A minibinder against a Legionella DUF1840 protein

The starting design is a 63-residue helical minibinder that rests mainly through its second and fourth helices on the target, a DUF1840 domain-containing protein from Legionella. All structures and changes in binding described here are computed, not measured.

Target sequence: MLVTFRCDVYPDITMLDDVAIPLLKIMGHSGSVPGAIIAKDVPAALTRLKSAFKQENNSAELTISNPQSEEEDEDVSLETHAFPLIELFSCAAKEKCNILWDKGTKVPF

Starting design: PSFAEVMYYVERKNYQTAFIKILEEGMEEMAERLIEILKKDPKYKHAVKIGRWVLRKYRRAKS

Folding the sequences together gives this model.
């Protein structure tokens, strides 16, 4: 399933639900699709997202792929996936915009 | 999508969107060519890793 994040002040971000739902939950949302975070709540959601990745707690389980990936290209951290979403949320917090997400309709995802 | 449009997303580190836009149009060969081009430059190592991951998800969904 594809999930597309939108706000008025940043280009759309489309990602697989394997990434999108964990990130939403980190931000304190249920992970429901479709959904929204209103402008007044965006700063708190952004803080939760940034805090999860800047902590010194060494969460080795932040990767999306199998922890024992044999392929050199499977080893992408959730933090690396999150970078454009952090930028979208940062712009929305600054410009006081709502953030919405909905599922993509194109196949075969 | 054009190469310029895809690179717009890549330069913003929005790698999943870049490859999903290619694959939504069924342009699997373009995705493979982009990976080959990008892997020549270490600047794009994350784009390559994420591109391969997205391409794998796409192929599994088709099978």

On binder helix 2, Q16, T17 and I20 meet the target strand carrying T14, M15 and L16, while E25 forms a salt bridge with target K106. Helix 4 sets I50 against target V76 and H81, and W53 against a patch including target L16 and V19. The loop before helix 2 touches target F83 and P84.

Trial 1 is K13R+K49P+R56H. One would expect this variant to bind more tightly than the starting design, and it becomes the running best. Binder R13 keeps the contact with target F83, P49 touches target E74 as well as V76, and H56 leaves target E74 for P67 and Q68. Binder T17 loses its backbone-to-backbone hydrogen bond with target T14. This trial alone cannot apportion the gain.

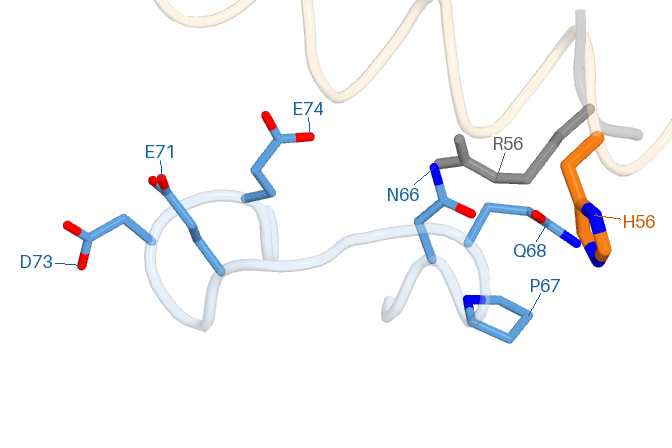
R56H near target P67, Q68 and E74, with the old side chain gray, the new one orange and target residues blue. The close-ups each come from a single predicted structure, whose polar contacts are dashed; the text goes by what most predictions agree on, which may be fewer bonds.

Trial 2 is E24R+Y58M+K62R. Seemingly, its predicted affinity is far lower than that of the running best. Binder R24 gains contact with target L2, but M58 loses the aromatic ring's packing against target P108 and F109, and R62 lets go of target P108. A looser hold on the target's tail is a plausible cause, though no mutation is isolated.

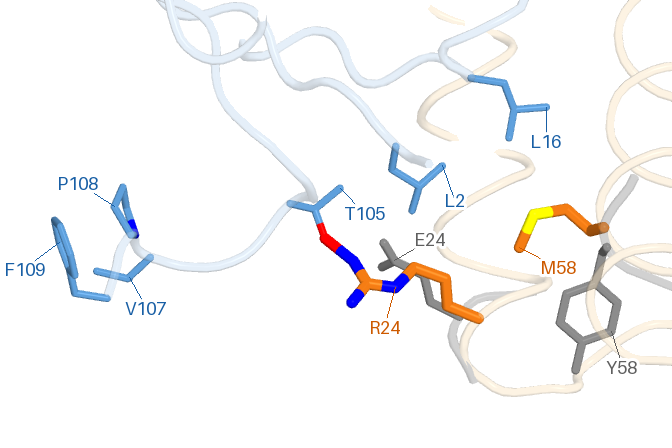
E24R and Y58M, with target L2, L16, P108 and F109.

Trial 3 is P49K. Under this reversion, interaction with the target is predicted to be essentially unaffected, and P49 stays. The lysine keeps the contacts with target E74 and V76 and adds a hydrogen bond to the backbone of target D73, to no evident benefit. This suggests that the first trial's gain owes more to K13R, R56H or both.

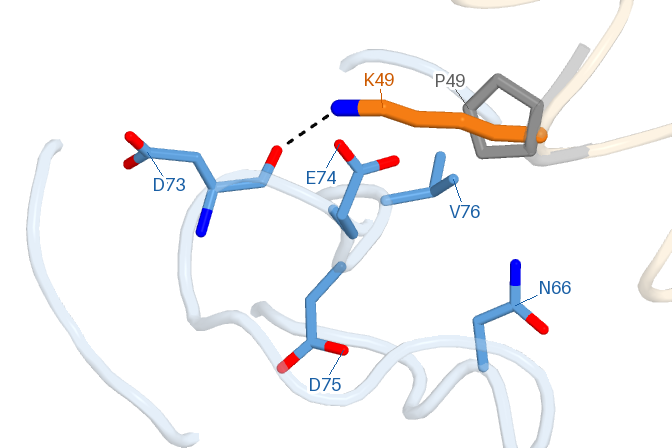
P49K beside target D73, E74 and V76.

Trial 4 is Q16N. What it does to predicted binding is improve it, and it is carried forward. The shorter amide gives up a hydrogen bond to the backbone of target L16 but still touches target M15 and bonds to H81. Binder T17 regains its backbone pairing with target T14, and binder I50 reaches target T80, so asparagine may let the helices seat better.

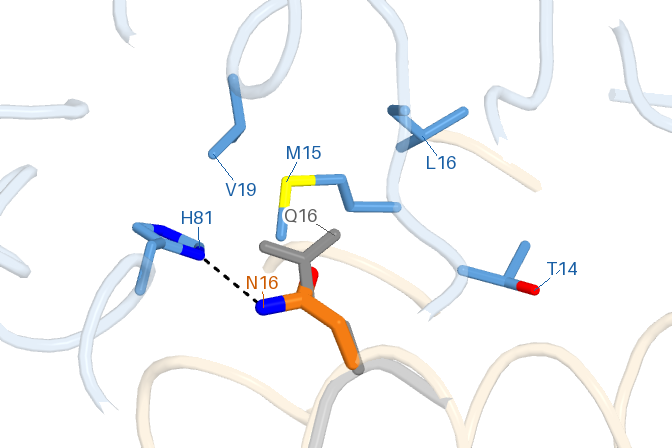
Q16N among target T14, M15, L16 and H81.

Trial 5 is I50D. The variant is predicted to leave the binder far less able to bind than the running best. Aspartate stays against target T80 and H81 but loses V76, and binder N16, T17 and H46 also shed contacts. The likely cost is stripping water from a charged group at a site that suits a hydrophobic one.

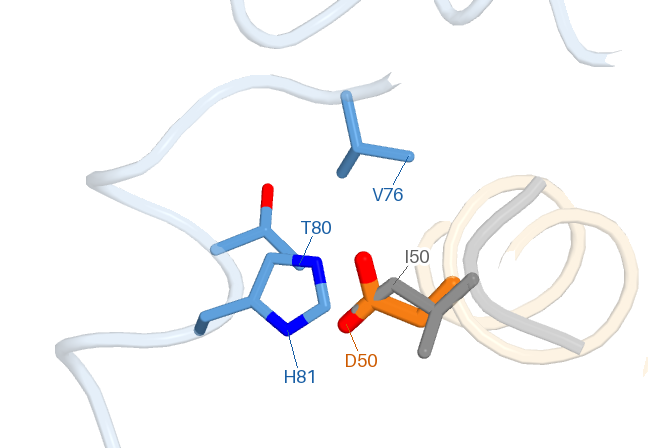
I50D facing target V76, T80 and H81.

Trial 6 is L23M+E25Q+V48D. One would expect it to bind much more weakly than the running best. Binder M23 loses leucine's contact with target F109, and neutral Q25 cannot keep the salt bridge to target K106. Position 48 has no lasting target contact either way, although aspartate could unsettle its helix. Any of the three may contribute.

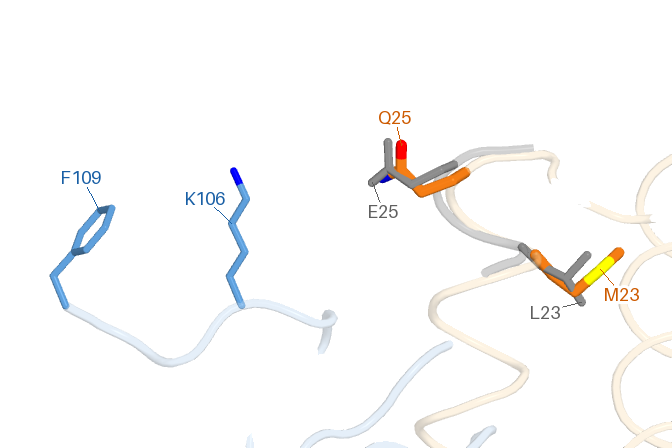
L23M and E25Q, with target K106 and F109.

Trial 7 is I20K. Its computed affinity appears far lower than that of the running best. Binder I20 nestles among target L2, T14, M15 and F109, whereas the lysine variant cannot be placed reliably on the target. Its contacts are therefore unknown, but a charge probably fits poorly in this largely nonpolar patch.

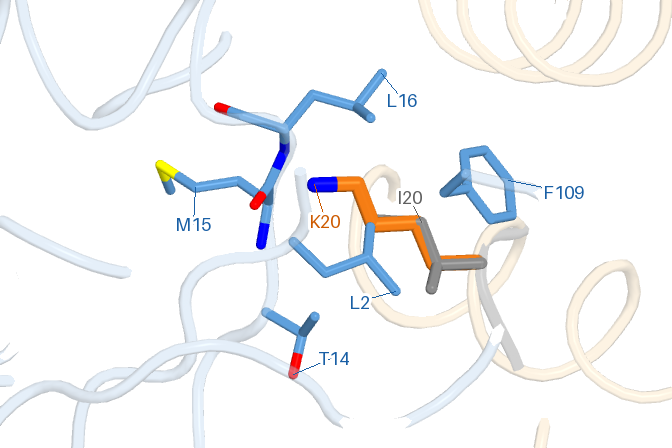
I20K laid onto the earlier design's pose, near target L2, T14, M15 and F109.

Trial 8 is R52I. Under this variant, interaction with the target is expected to be disfavoured, so R52 stays. The arginine only grazes target E74, and isoleucine makes no lasting contact, while binder P49 loses target E74 and V76. A positive charge here may help hold this acidic stretch of the target nearby.

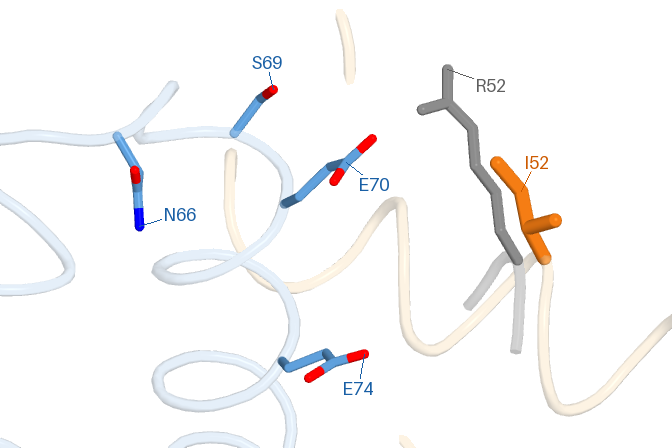
R52I near target N66, S69, E70 and E74.

Trial 9 is Y8M. What it does to modelled binding is essentially nothing, and the running best keeps Y8. Methionine drops the tyrosine's contact with target P11, but binder R12 picks that residue up. The ring's contact seems either minor or easily replaced.

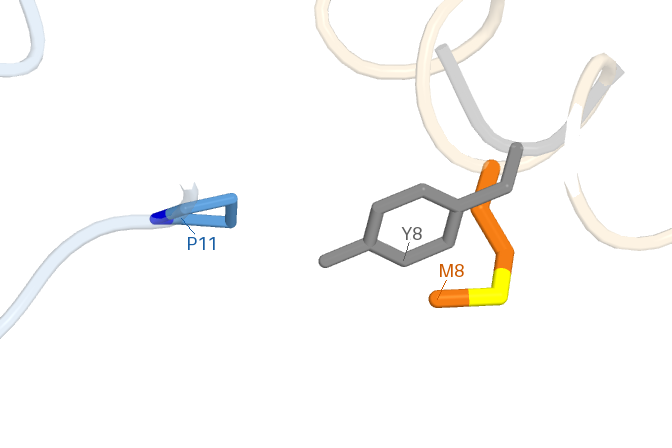
Y8M beside target P11.

Trial 10 is R13N. This variant is expected to be much less able to bind than the running best. Both side chains touch target F83, and the only contact lost is between binder H46 and target T80, so the contacts hardly explain the size of the drop. Arginine's long, cationic side chain may suit the aromatic ring better than a short amide does.

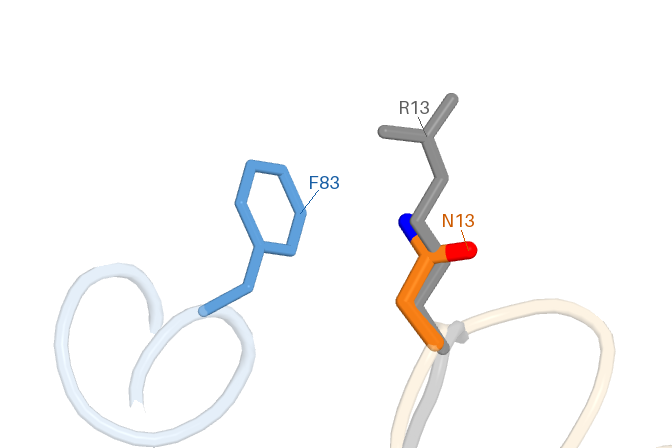
R13N next to target F83.

Trial 11 is I20L+V48H+W53K. One would expect far weaker binding than with the running best. Binder L20 loses target M15, and H48 stays off the interface. Binder K53 keeps target L16 and forms a salt bridge with D18, but gives up the tryptophan's packing on target V19 and H81. The new ion pair apparently cannot offset the losses, which include the salt bridge from binder E25 to target K106, but no single mutation can be blamed.

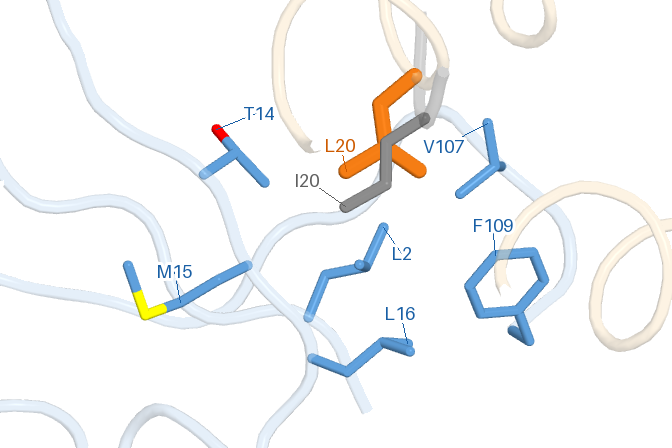
I20L among target L2, T14, M15 and F109.

Trial 12 is N14D. Seemingly, its predicted affinity is higher, and it becomes the running best. Aspartate keeps the contacts with target I13 and P84 and loses asparagine's hydrogen bond to the backbone of target D12, so contacts do not explain the gain. One possibility is that the negative charge stabilizes the start of binder helix 2, as aspartate often does just ahead of a helix.

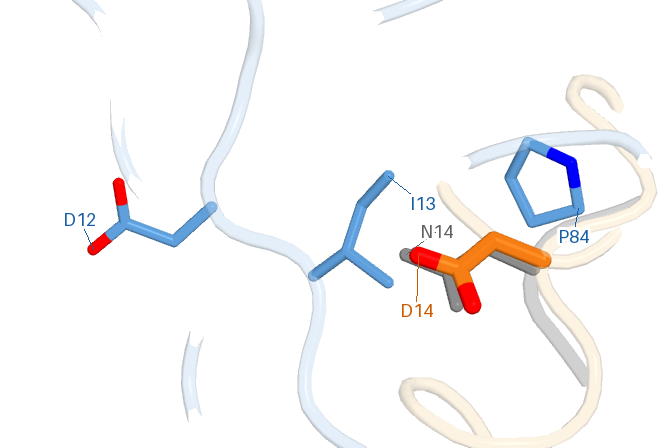
N14D beside target D12, I13 and P84.

Trial 13 is R12Y. Under this variant, interaction is predicted to be disfavoured relative to the running best. Binder R12 only brushes target Y10, F83 and P84, whereas tyrosine settles against target Y10 and P11. The contacts do not account for the decline, a reminder that added packing need not help.

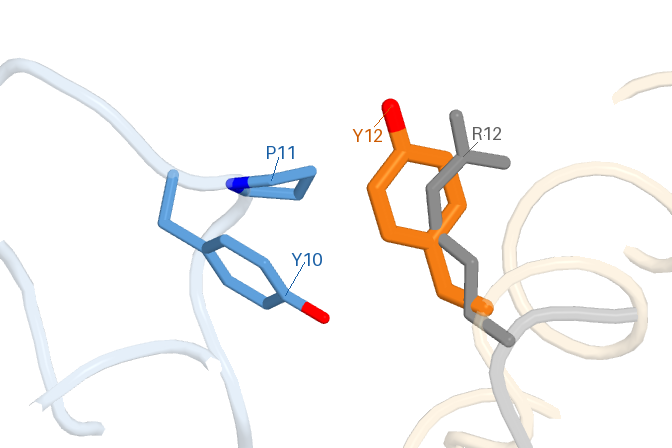
R12Y near target Y10 and P11.

Trial 14 is R13K+N16D+I50M. What it does to computed binding, relative to the running best, is reduce it sharply. No reliable placement emerges, so the fate of the old contacts with target F83, M15, V76 and H81 is unknown. A new charge beside target M15 could be costly, but the other two mutations cannot be cleared.

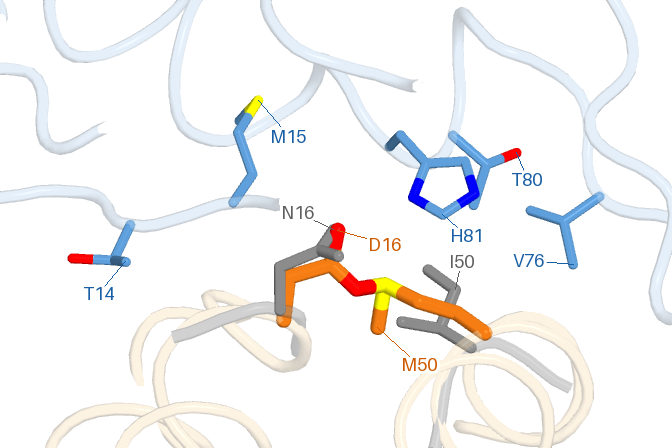
N16D and I50M laid onto the earlier design's pose, near target M15, V76 and H81.

Trial 15 is H46N. The variant is predicted to leave the binder about as able to bind as before, and H46 is retained. Asparagine rests on target T80 as histidine does, though binder P49 slips off target V76. Either polar side chain seems adequate here.

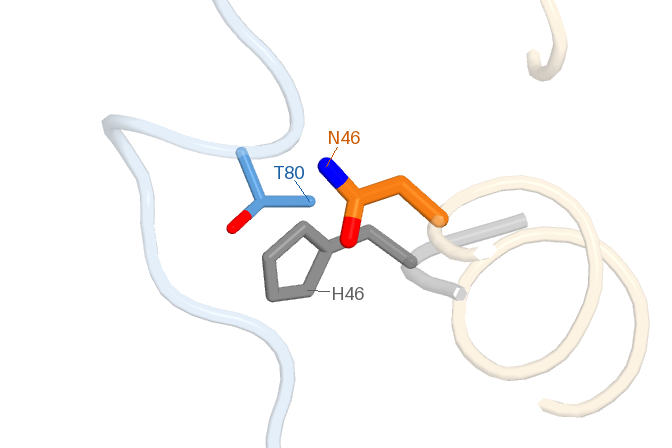
H46N beside target T80.

Trial 16 is T17Y. One would expect it to bind far more weakly than the running best. Binder T17 hydrogen-bonds to the backbone of target T14 through both its own backbone and its hydroxyl. Tyrosine loses these bonds and leans on target L2 and T14, and the binder shifts, parting R13 from target F83 and D14 from target P84. The ring is probably too bulky for so close an approach to the strand.

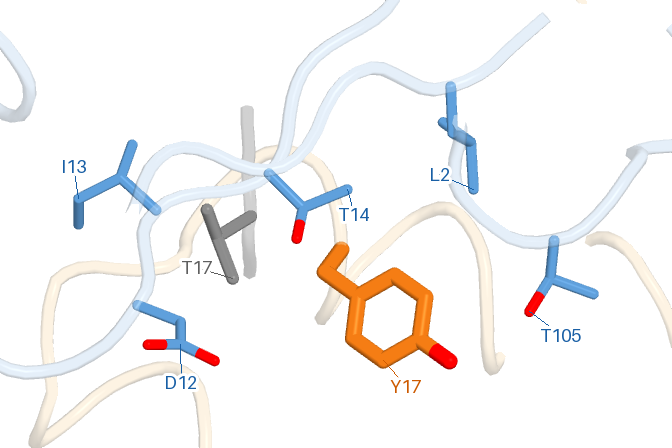
T17Y near target L2, I13 and T14.

Trial 17 is D14N+L23F+R52Q. Its predicted affinity seems far lower than that of the running best. Binder N14 recovers the bond to the backbone of target D12 and F23 still touches target F109, but Q52 loses the salt bridge that R52 now makes with target E74. Trials 12 and 8 make positions 14 and 52 reasonable suspects, while the effect of L23F is unresolved.

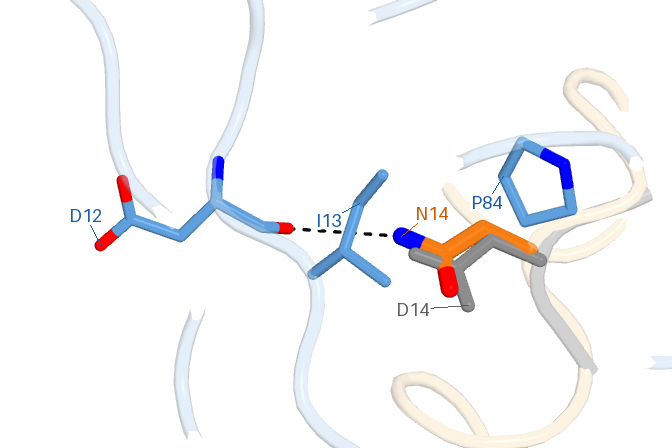
D14N beside target D12, I13 and P84.

The best design overall comes from trial 12. It carries K13R+N14D+Q16N+K49P+R56H and is predicted to bind far better than the starting design.

Final design: PSFAEVMYYVERRDYNTAFIKILEEGMEEMAERLIEILKKDPKYKHAVPIGRWVLHKYRRAKS

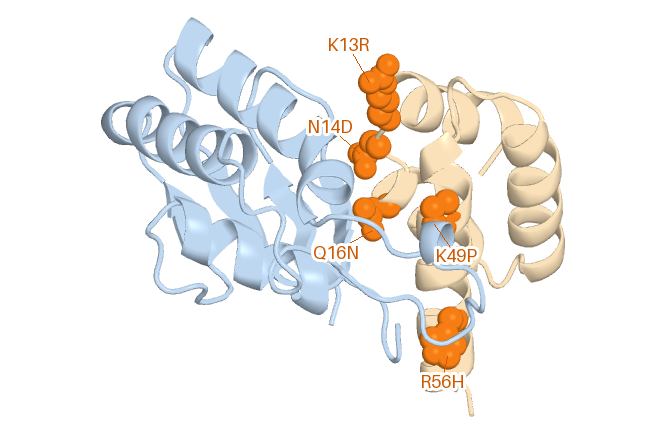
The final complex, with the target pale blue, the binder pale orange and side chains that differ from the start as orange spheres.

Against this target, the predictions favor a binder with small polar residues along the target's I13 to L16 strand: aspartate at binder position 14, asparagine at 16 and threonine at 17. They favor hydrophobic side chains at 20, facing target L2, M15 and F109, and at 50, facing target V76 and H81, with isoleucine serving at both. Arginine is preferred to asparagine at 13, by target F83, and to isoleucine at 52, by target E74. Binder L23, E25, W53 and Y58 also look worth keeping, though that evidence comes only from combined mutations.

Binder positions 8, 46 and 49 tolerate the alternatives tried. The predictions argue against lysine at 20, aspartate at 50 and tyrosine at 12 or 17, and more broadly against placing charge in the nonpolar patches or crowding the backbone pairing with target T14.